The target was small ribosomal subunit protein bS20 from a Gammaproteobacteria bacterium: MSSLSRPMANIQSAKKRSRQANSRNALKSSQRASIRTMIKSVEEAINQKDSSKAKDLFASAQKALDKLANKKVLPKNKVARQKSRLSNSIKKLG

The starting binder was a nanobody: QVQLQESGGGLVQAGGSLKLSCTASGLFSRFDDIGWFRQIARKKREFVASIDSGDGRTNYLDSVKGRFIISRDDAKNTLYLQMNSLKPEDTAVYYCAARRTIGYIDEEEDVDYWGQGTQVTVSS

Here is the predicted structure of the unmutated complex.
Amino acid sequence: MSSLSRPMANIQSAKKRSRQANSRNALKSSQRASIRTMIKSVEEAINQKDSSKAKDLFASAQKALDKLANKKVLPKNKVARQKSRLSNSIKKLG
Amino acid sequence: QVQLQESGGGLVQAGGSLKLSCTASGLFSRFDDIGWFRQIARKKREFVASIDSGDGRTNYLDSVKGRFIISRDDAKNTLYLQMNSLKPEDTAVYYCAARRTIGYIDEEEDVDYWGQGTQVTVSS
Repeated sequence: MSSLSRPMANIQSAKKRSRQANSRNALKSSQRASIRTMIKSVEEAINQKDSSKAKDLFASAQKALDKLANKKVLPKNKVARQKSRLSNSIKKLG
Repeated sequence: QVQLQESGGGLVQAGGSLKLSCTASGLFSRFDDIGWFRQIARKKREFVASIDSGDGRTNYLDSVKGRFIISRDDAKNTLYLQMNSLKPEDTAVYYCAARRTIGYIDEEEDVDYWGQGTQVTVSS
């Protein structure tokens, strides 16, 4: 009687809030594609050593990243890390 | 020109352990998320485990939680997958996977760079 009252329901509830249903899956398909494209455009401008273009594209990407962090689509620490990486790479172009 | 190379696969009895390694031609810090996928016969590659390149947060496929441990050694620029309590259903080709841009490697489509794969065979 005592053996199996509710272990399966508790386990299933916790397991069904897996990474696929939690914050890692919050990035919507179109938002994910848009941010990825923006970041790749900044990186390409950096690779071409086009500082002016990289700065302009980074400004747009930064705003989009901040919006996604505010909506909790992406963790704030991932957004901050991405912004720091791009900012530093642009600074190295001079 | 990122190149990922896996090693450590092989044949092991059920209940046994293996440790996979993955090295990269460039620093793992260039990626936002890195991890492991596996391909079980004729199916698309499925996510196994990942580790955030910055803060080290990990994520696991539910069926491997508690048995597999992902880790990395930044000094050696090496990603690891410790696989314990192996089952025949874990038999697969295991691939190192990396994503350059912000995000997660939850599905094949999220991955920017793949290794060539290493076979793991778990006999019953």

The site was mostly helical and strongly basic. Target Arg32, Arg36, Lys40, Lys78, Arg81 and Arg85 lay around a nonpolar patch that included Ile39, Leu65, Leu74 and Val79. The nanobody's CDR3 loop placed Ile102 on this patch, while Asp32 in CDR1 and Asp52 in CDR2 formed salt bridges with target Lys78 and Arg81. Residues are numbered sequentially along each chain, not by an antibody scheme.

All structures and outcomes here are predictions from models, and none was checked by experiment. Each mutant was made from, and compared with, the best nanobody so far, called the working design.

## Mutant 1

Changing Gly54 to Asp and Ile102 to Val gave a mutant predicted to bind far better. Gly54, in CDR2, had only grazed target Arg81, whereas the aspartate bridged to target Lys78 and Arg81 and hydrogen-bonded to Asn77. The smaller Val102 gave up target Ile39, Leu65 and Val79 but kept Leu74, Lys78 and Gln82. The added charge pairing plausibly helped, although the pose also shifted and neither mutation was tested alone. This became the working design.

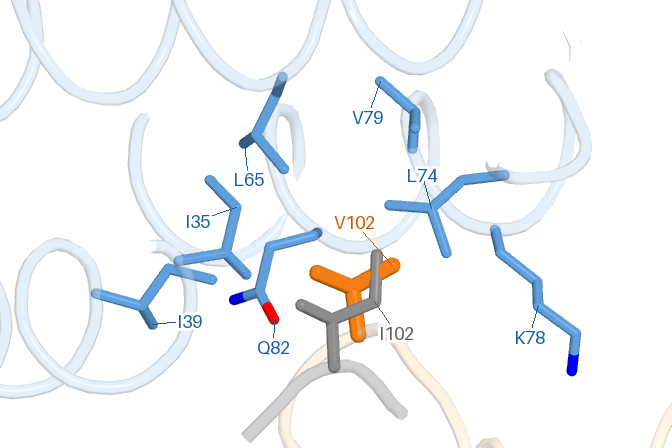
Ile102 to Val beside target Ile39, Leu74, Lys78 and Gln82, with the old side chain gray, the new one orange and target residues blue. In every panel, a dashed line is a polar contact in that particular model; the text counts only contacts that most of the models share.

## Mutant 2

With Asp106 to Glu and Glu107 to Arg in CDR3, computed binding went up. Both original acids had paired with target Arg32. Glu106 preserved that pairing, while Arg107 found no stable partner. The pose shifted, and binder Thr101 traded packing for a hydrogen bond to target Arg36. These contacts did not readily explain the gain. Both mutations were carried forward.

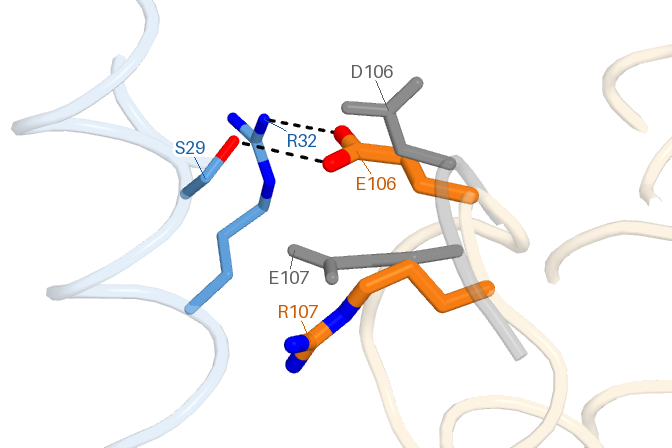
Asp106 to Glu and Glu107 to Arg, with target Ser29 and Arg32.

## Mutant 3

Asp54 to Gly, together with Asp112 to Glu, was strongly disfavored by the calculation. Glycine surrendered the bonds to target Asn77, Lys78 and Arg81. In CDR3, Glu112 kept its charge but lost the aspartate's salt bridges to target Arg36 and Lys40. Either loss could have been costly, and the working design was retained.

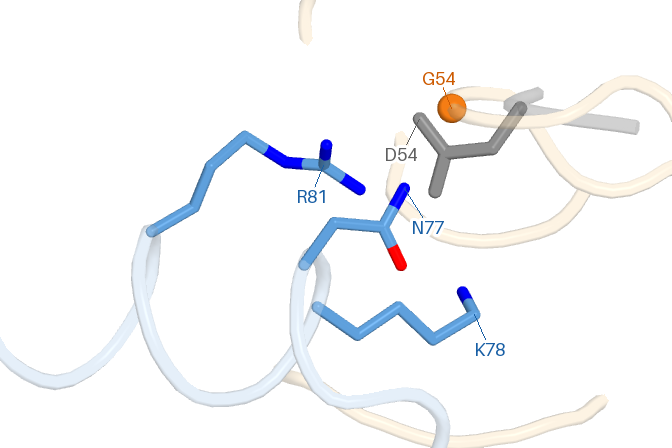
Asp54 to Gly, with target Asn77, Lys78 and Arg81.

## Mutant 4

Arg100 to Lys and Thr101 to Leu left computed binding about level. Lys100 kept the backbone hydrogen bond and packing with target Arg85. Leu101 exchanged the threonine's hydrogen bond to target Arg36 for packing against Arg36, Ile39 and Lys40, while binder Asp112 lost its bridge to that lysine. Gains and losses may have canceled, and neither mutation was kept.

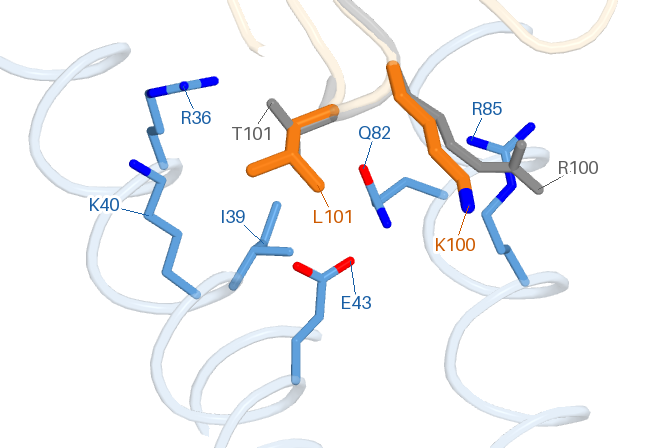
Thr101 to Leu and Arg100 to Lys, with target Arg36, Ile39, Lys40 and Arg85.

## Mutant 5

The mutant carrying Asp32 to Glu and Arg99 to Leu was about equal by the score. The longer Glu32 formed salt bridges with target Lys78 as well as Arg81. Leu99 removed a positive charge from beside target Arg36, but also most of the packing there. The working design stayed unchanged.

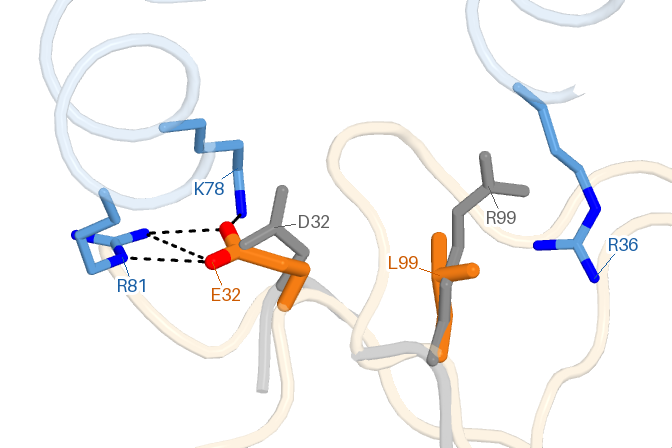
Asp32 to Glu and Arg99 to Leu, with target Arg36, Lys78 and Arg81.

## Mutant 6

After Arg99 to Tyr and Arg100 to Lys, computed binding fell sharply. Tyr99 still lay against target Arg36, and Lys100 kept its backbone bond to target Arg85 but no longer packed there. Lys100 had been tolerated in mutant 4, which cast suspicion on the tyrosine or the combination, though the contacts offered no clear cause. The pair was discarded.

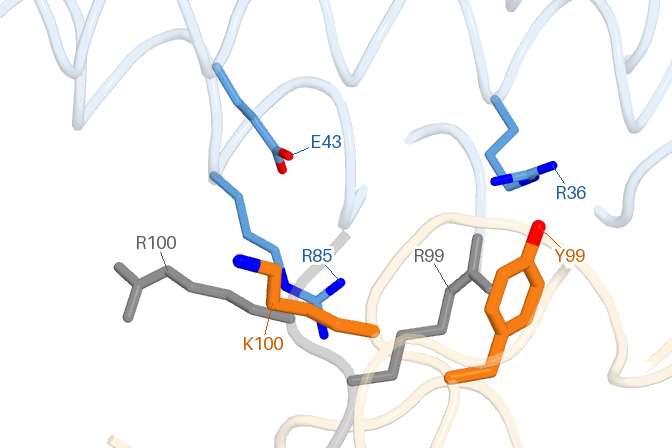
Arg99 to Tyr and Arg100 to Lys, with target Arg36, Glu43 and Arg85.

## Mutant 7

Combining Asp52 to Glu with Arg99 to Asn produced a mutant far inferior by the score. Glu52 lost the salt bridge to target Lys78, and Asn99 scarcely reached target Arg36. Since Leu99 had shed similar contact without a net penalty, the longer acid at 52 may have been a poor fit. Neither mutation was adopted.

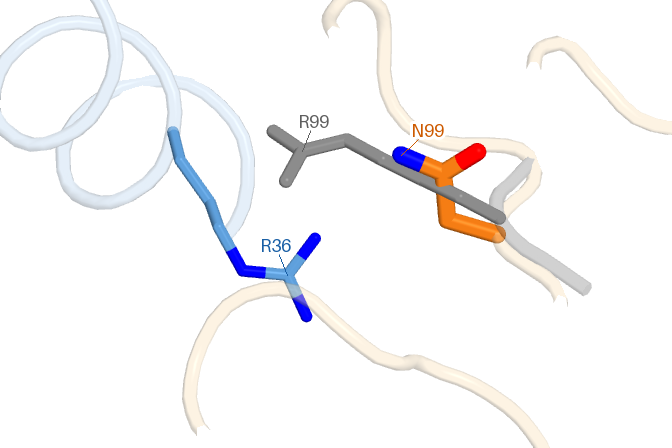
Arg99 to Asn, with target Arg36.

## Mutant 8

With Phe31 to Val and Asp32 to Ser in CDR1, the nanobody was predicted to bind worse. Val31 lost only a marginal contact with target Arg81. Ser32 kept the backbone hydrogen bond to target Lys78 but, being uncharged, could not form the salt bridge to Arg81, the likelier source of the decline. The working design stood.

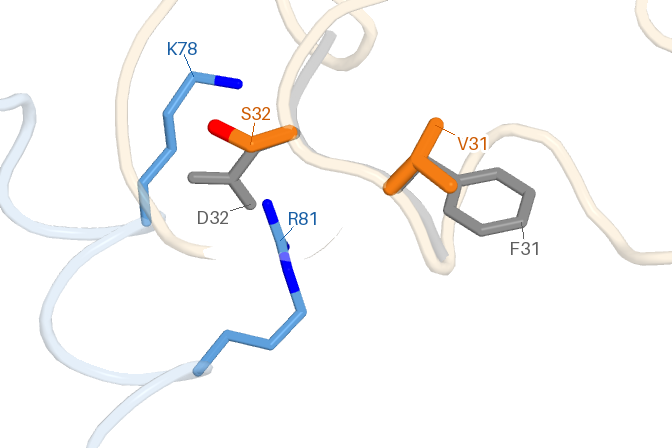
Asp32 to Ser and Phe31 to Val, with target Lys78 and Arg81.

## Mutant 9

Arg30 to Lys and Phe31 to Leu made little difference to predicted binding. Lys30 preserved the backbone hydrogen bond to target Arg85, and Leu31 gained one to target Arg81. Such main-chain bonds can survive a change of side chain, which may explain the tolerance. The mutations were not carried forward.

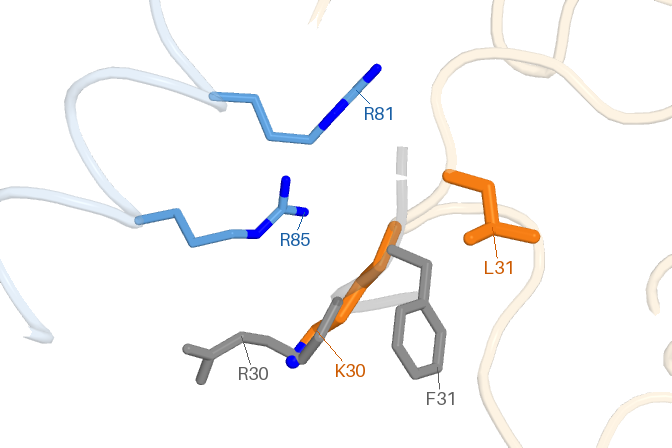
Arg30 to Lys and Phe31 to Leu, with target Arg81 and Arg85.

## Mutant 10

The calculation heavily disfavored the pairing of Arg99 to Ser with Tyr104 to Val. Ser99 lost contact with target Arg36. The ring of Tyr104 had rested against target Arg32 and Lys78, whereas valine packed only on Pro75. Binder Asp54 also lost its bridge to target Lys78, and Val102 its packing on Leu74, suggesting that the ring had supported neighboring contacts. The mutant was set aside.

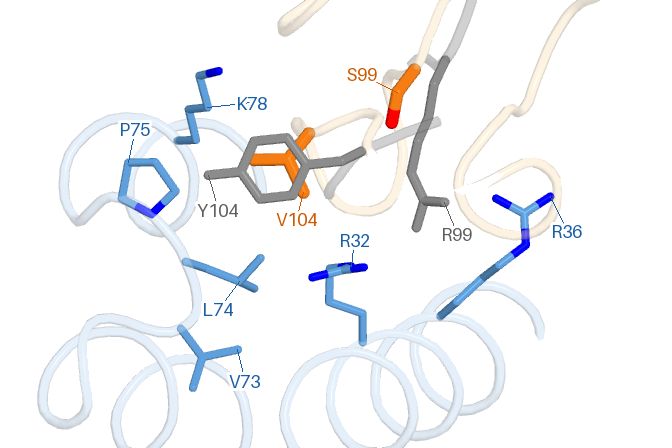
Tyr104 to Val and Arg99 to Ser, with target Arg32, Arg36, Pro75 and Lys78.

## Mutant 11

Changing Asp32 to Ala and Asp54 to Phe drove computed binding far down. Both aspartates had engaged target Lys78 and Arg81, and nonpolar replacements could not balance those charges. The mutant could not be placed reliably on the target, so its contacts remained unknown. It was dropped.

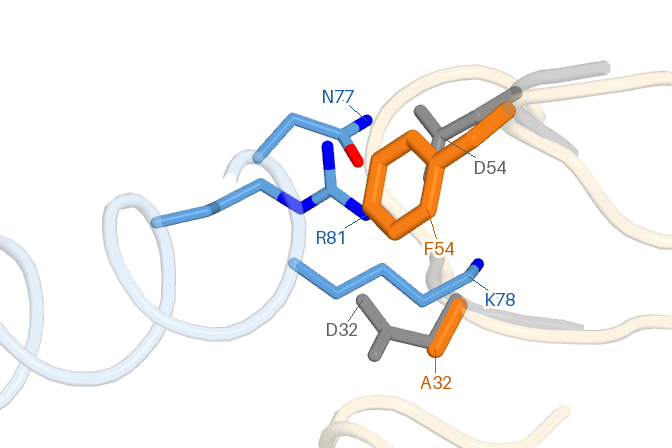
Asp54 to Phe and Asp32 to Ala, laid onto the earlier design's pose, with target Asn77, Lys78 and Arg81.

## Mutant 12

A mutant with Val102 to Pro and Asp112 to Ser was predicted to bind far worse. Its pose was too uncertain to interpret. Proline lacks a backbone NH and constrains a loop, so it may have disturbed the hydrogen bond to target Gln82, while serine could not replace the salt bridges to target Arg36 and Lys40. The working design was kept.

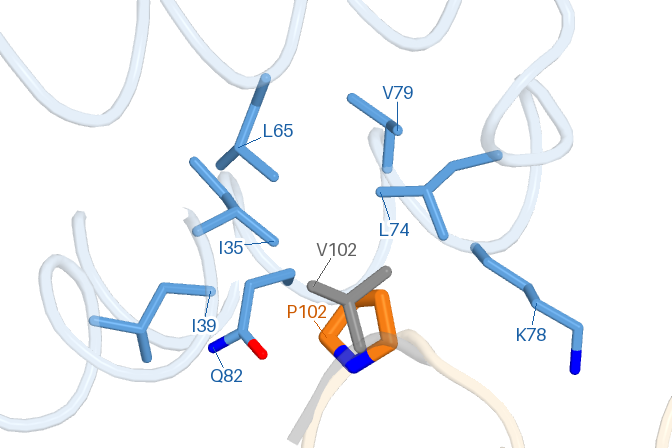
Val102 to Pro, laid onto the earlier design's pose, with target Leu74, Lys78 and Gln82.

## Mutant 13

Together, Phe31 to Gly, Glu109 to Asp, Asp110 to Ser and Val111 to Asn were far inferior by the score. The nanobody adopted a different pose. Gly31 made a backbone hydrogen bond to target Lys78, but positions 109 and 110 lost theirs to target Arg36, and Asn111 had no lasting contact. No single mutation could be blamed, and none was kept.

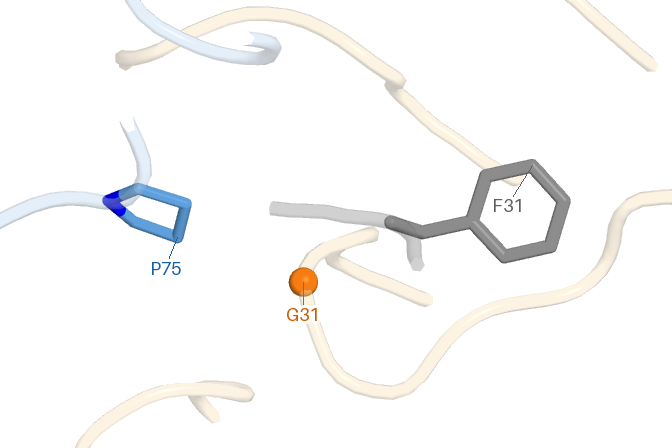
Phe31 to Gly, with the old binder laid onto the new pose, and target Pro75.

## Mutant 14

When binder Ser29 was changed to Asp and Asp52 to Val, computed binding dropped steeply. Position 29 had no consistent contact before or after. Val52 lost the salt bridge to target Lys78 and, in a different pose, only brushed Arg36. As in mutant 7, that bridge appeared to matter. The working design again remained.

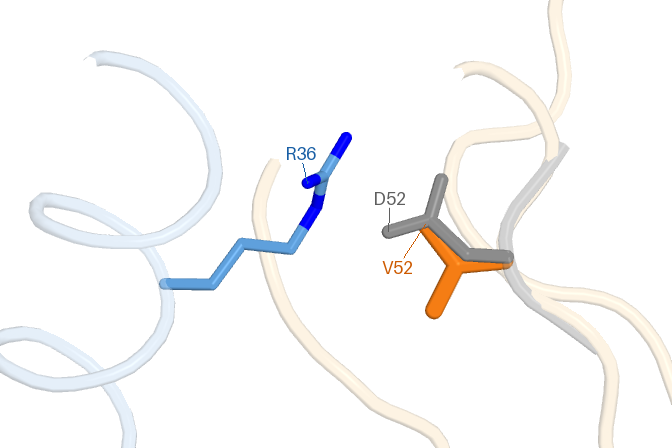
Asp52 to Val, with the old binder laid onto the new pose, and target Arg36.

## Mutant 15

The combination of Arg30 to Glu, Asp32 to Glu, Arg99 to Leu and Thr101 to Leu was favored by the calculation. Glu30 and Leu99 made little contact, but removed positive charges from beside target Arg85 and Arg36. Glu32 now bridged to target Lys78, Arg81 and Arg85, Leu101 packed on target Arg36, Ile39 and Lys40, and binder Arg100 paired with target Glu43.

Apart from Glu30, these mutations had appeared in neutral mutants. Reduced repulsion near target Arg85 was therefore a plausible cause, though they may have acted jointly. This became the working design.

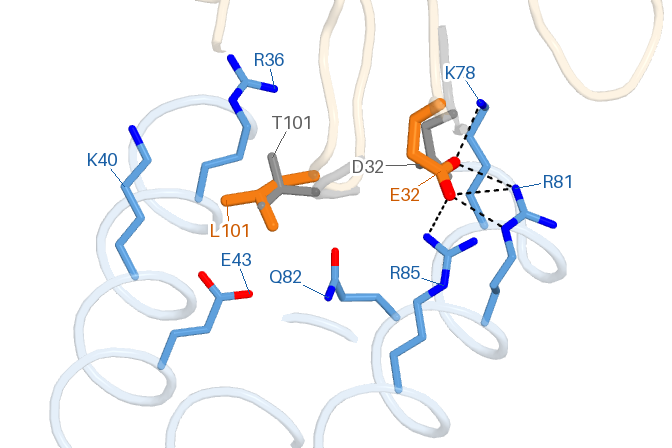
Thr101 to Leu and Asp32 to Glu, with target Arg36, Lys40, Lys78, Arg81 and Arg85.

## Mutant 16

With Glu32 to His and Arg107 to Asp, predicted binding was far worse. His32 packed on and hydrogen-bonded to target Lys78 and Arg81, but lost all the glutamate's salt bridges. Asp107 replaced a like-charge approach to target Arg36 with a bridge to target Arg32, which apparently could not compensate. Neither mutation was retained.

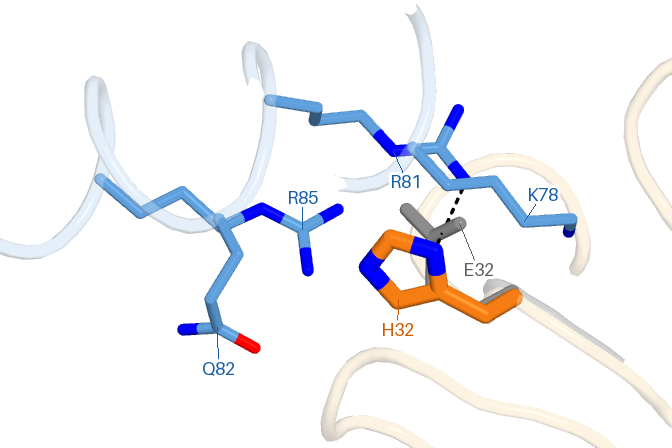
Glu32 to His, with the old binder laid onto the new pose, and target Lys78, Arg81 and Arg85.

## What the target favored

The best design was mutant 15, which had a confidently modelled interface and was predicted to bind far better than the starting nanobody: QVQLQESGGGLVQAGGSLKLSCTASGLFSEFEDIGWFRQIARKKREFVASIDSDDGRTNYLDSVKGRFIISRDDAKNTLYLQMNSLKPEDTAVYYCAALRLVGYIEREEDVDYWGQGTQVTVSS

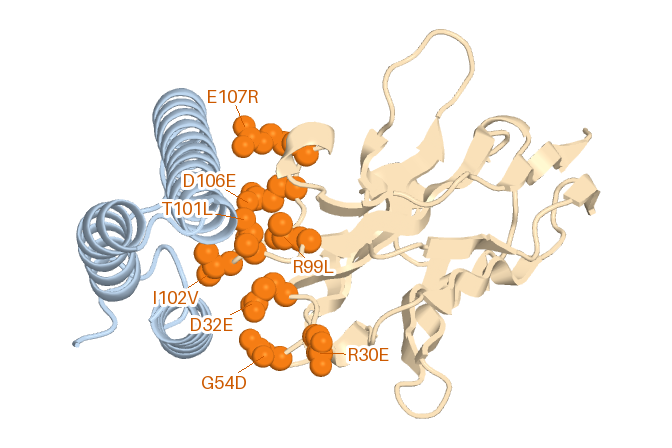
The final complex, with the target pale blue, the binder pale orange and side chains that differ from the start as orange spheres.

The predictions favored acids facing the target's basic residues: Glu or Asp at binder position 32 and Asp at 52 and 54 for target Lys78, Arg81 and Arg85, with Glu106 and Asp110 for target Arg32 and Arg36. Between these groups, the preferred design packed nonpolar and aromatic side chains, with Leu101 on target Ile39, Val102 on Leu74 and Gln82, and Tyr104 on Arg32, Pro75 and Lys78. Positive charge was useful where it had a partner, as binder Arg100 did in target Glu43.

The calculations argued against removing the acids at binder positions 32, 52 and 54, lengthening Asp52, replacing Asp112, shrinking Tyr104 or placing proline at 102. At 99, only Leu was tolerated in place of Arg. Because the mutations always came in groups, each of these preferences remained an inference.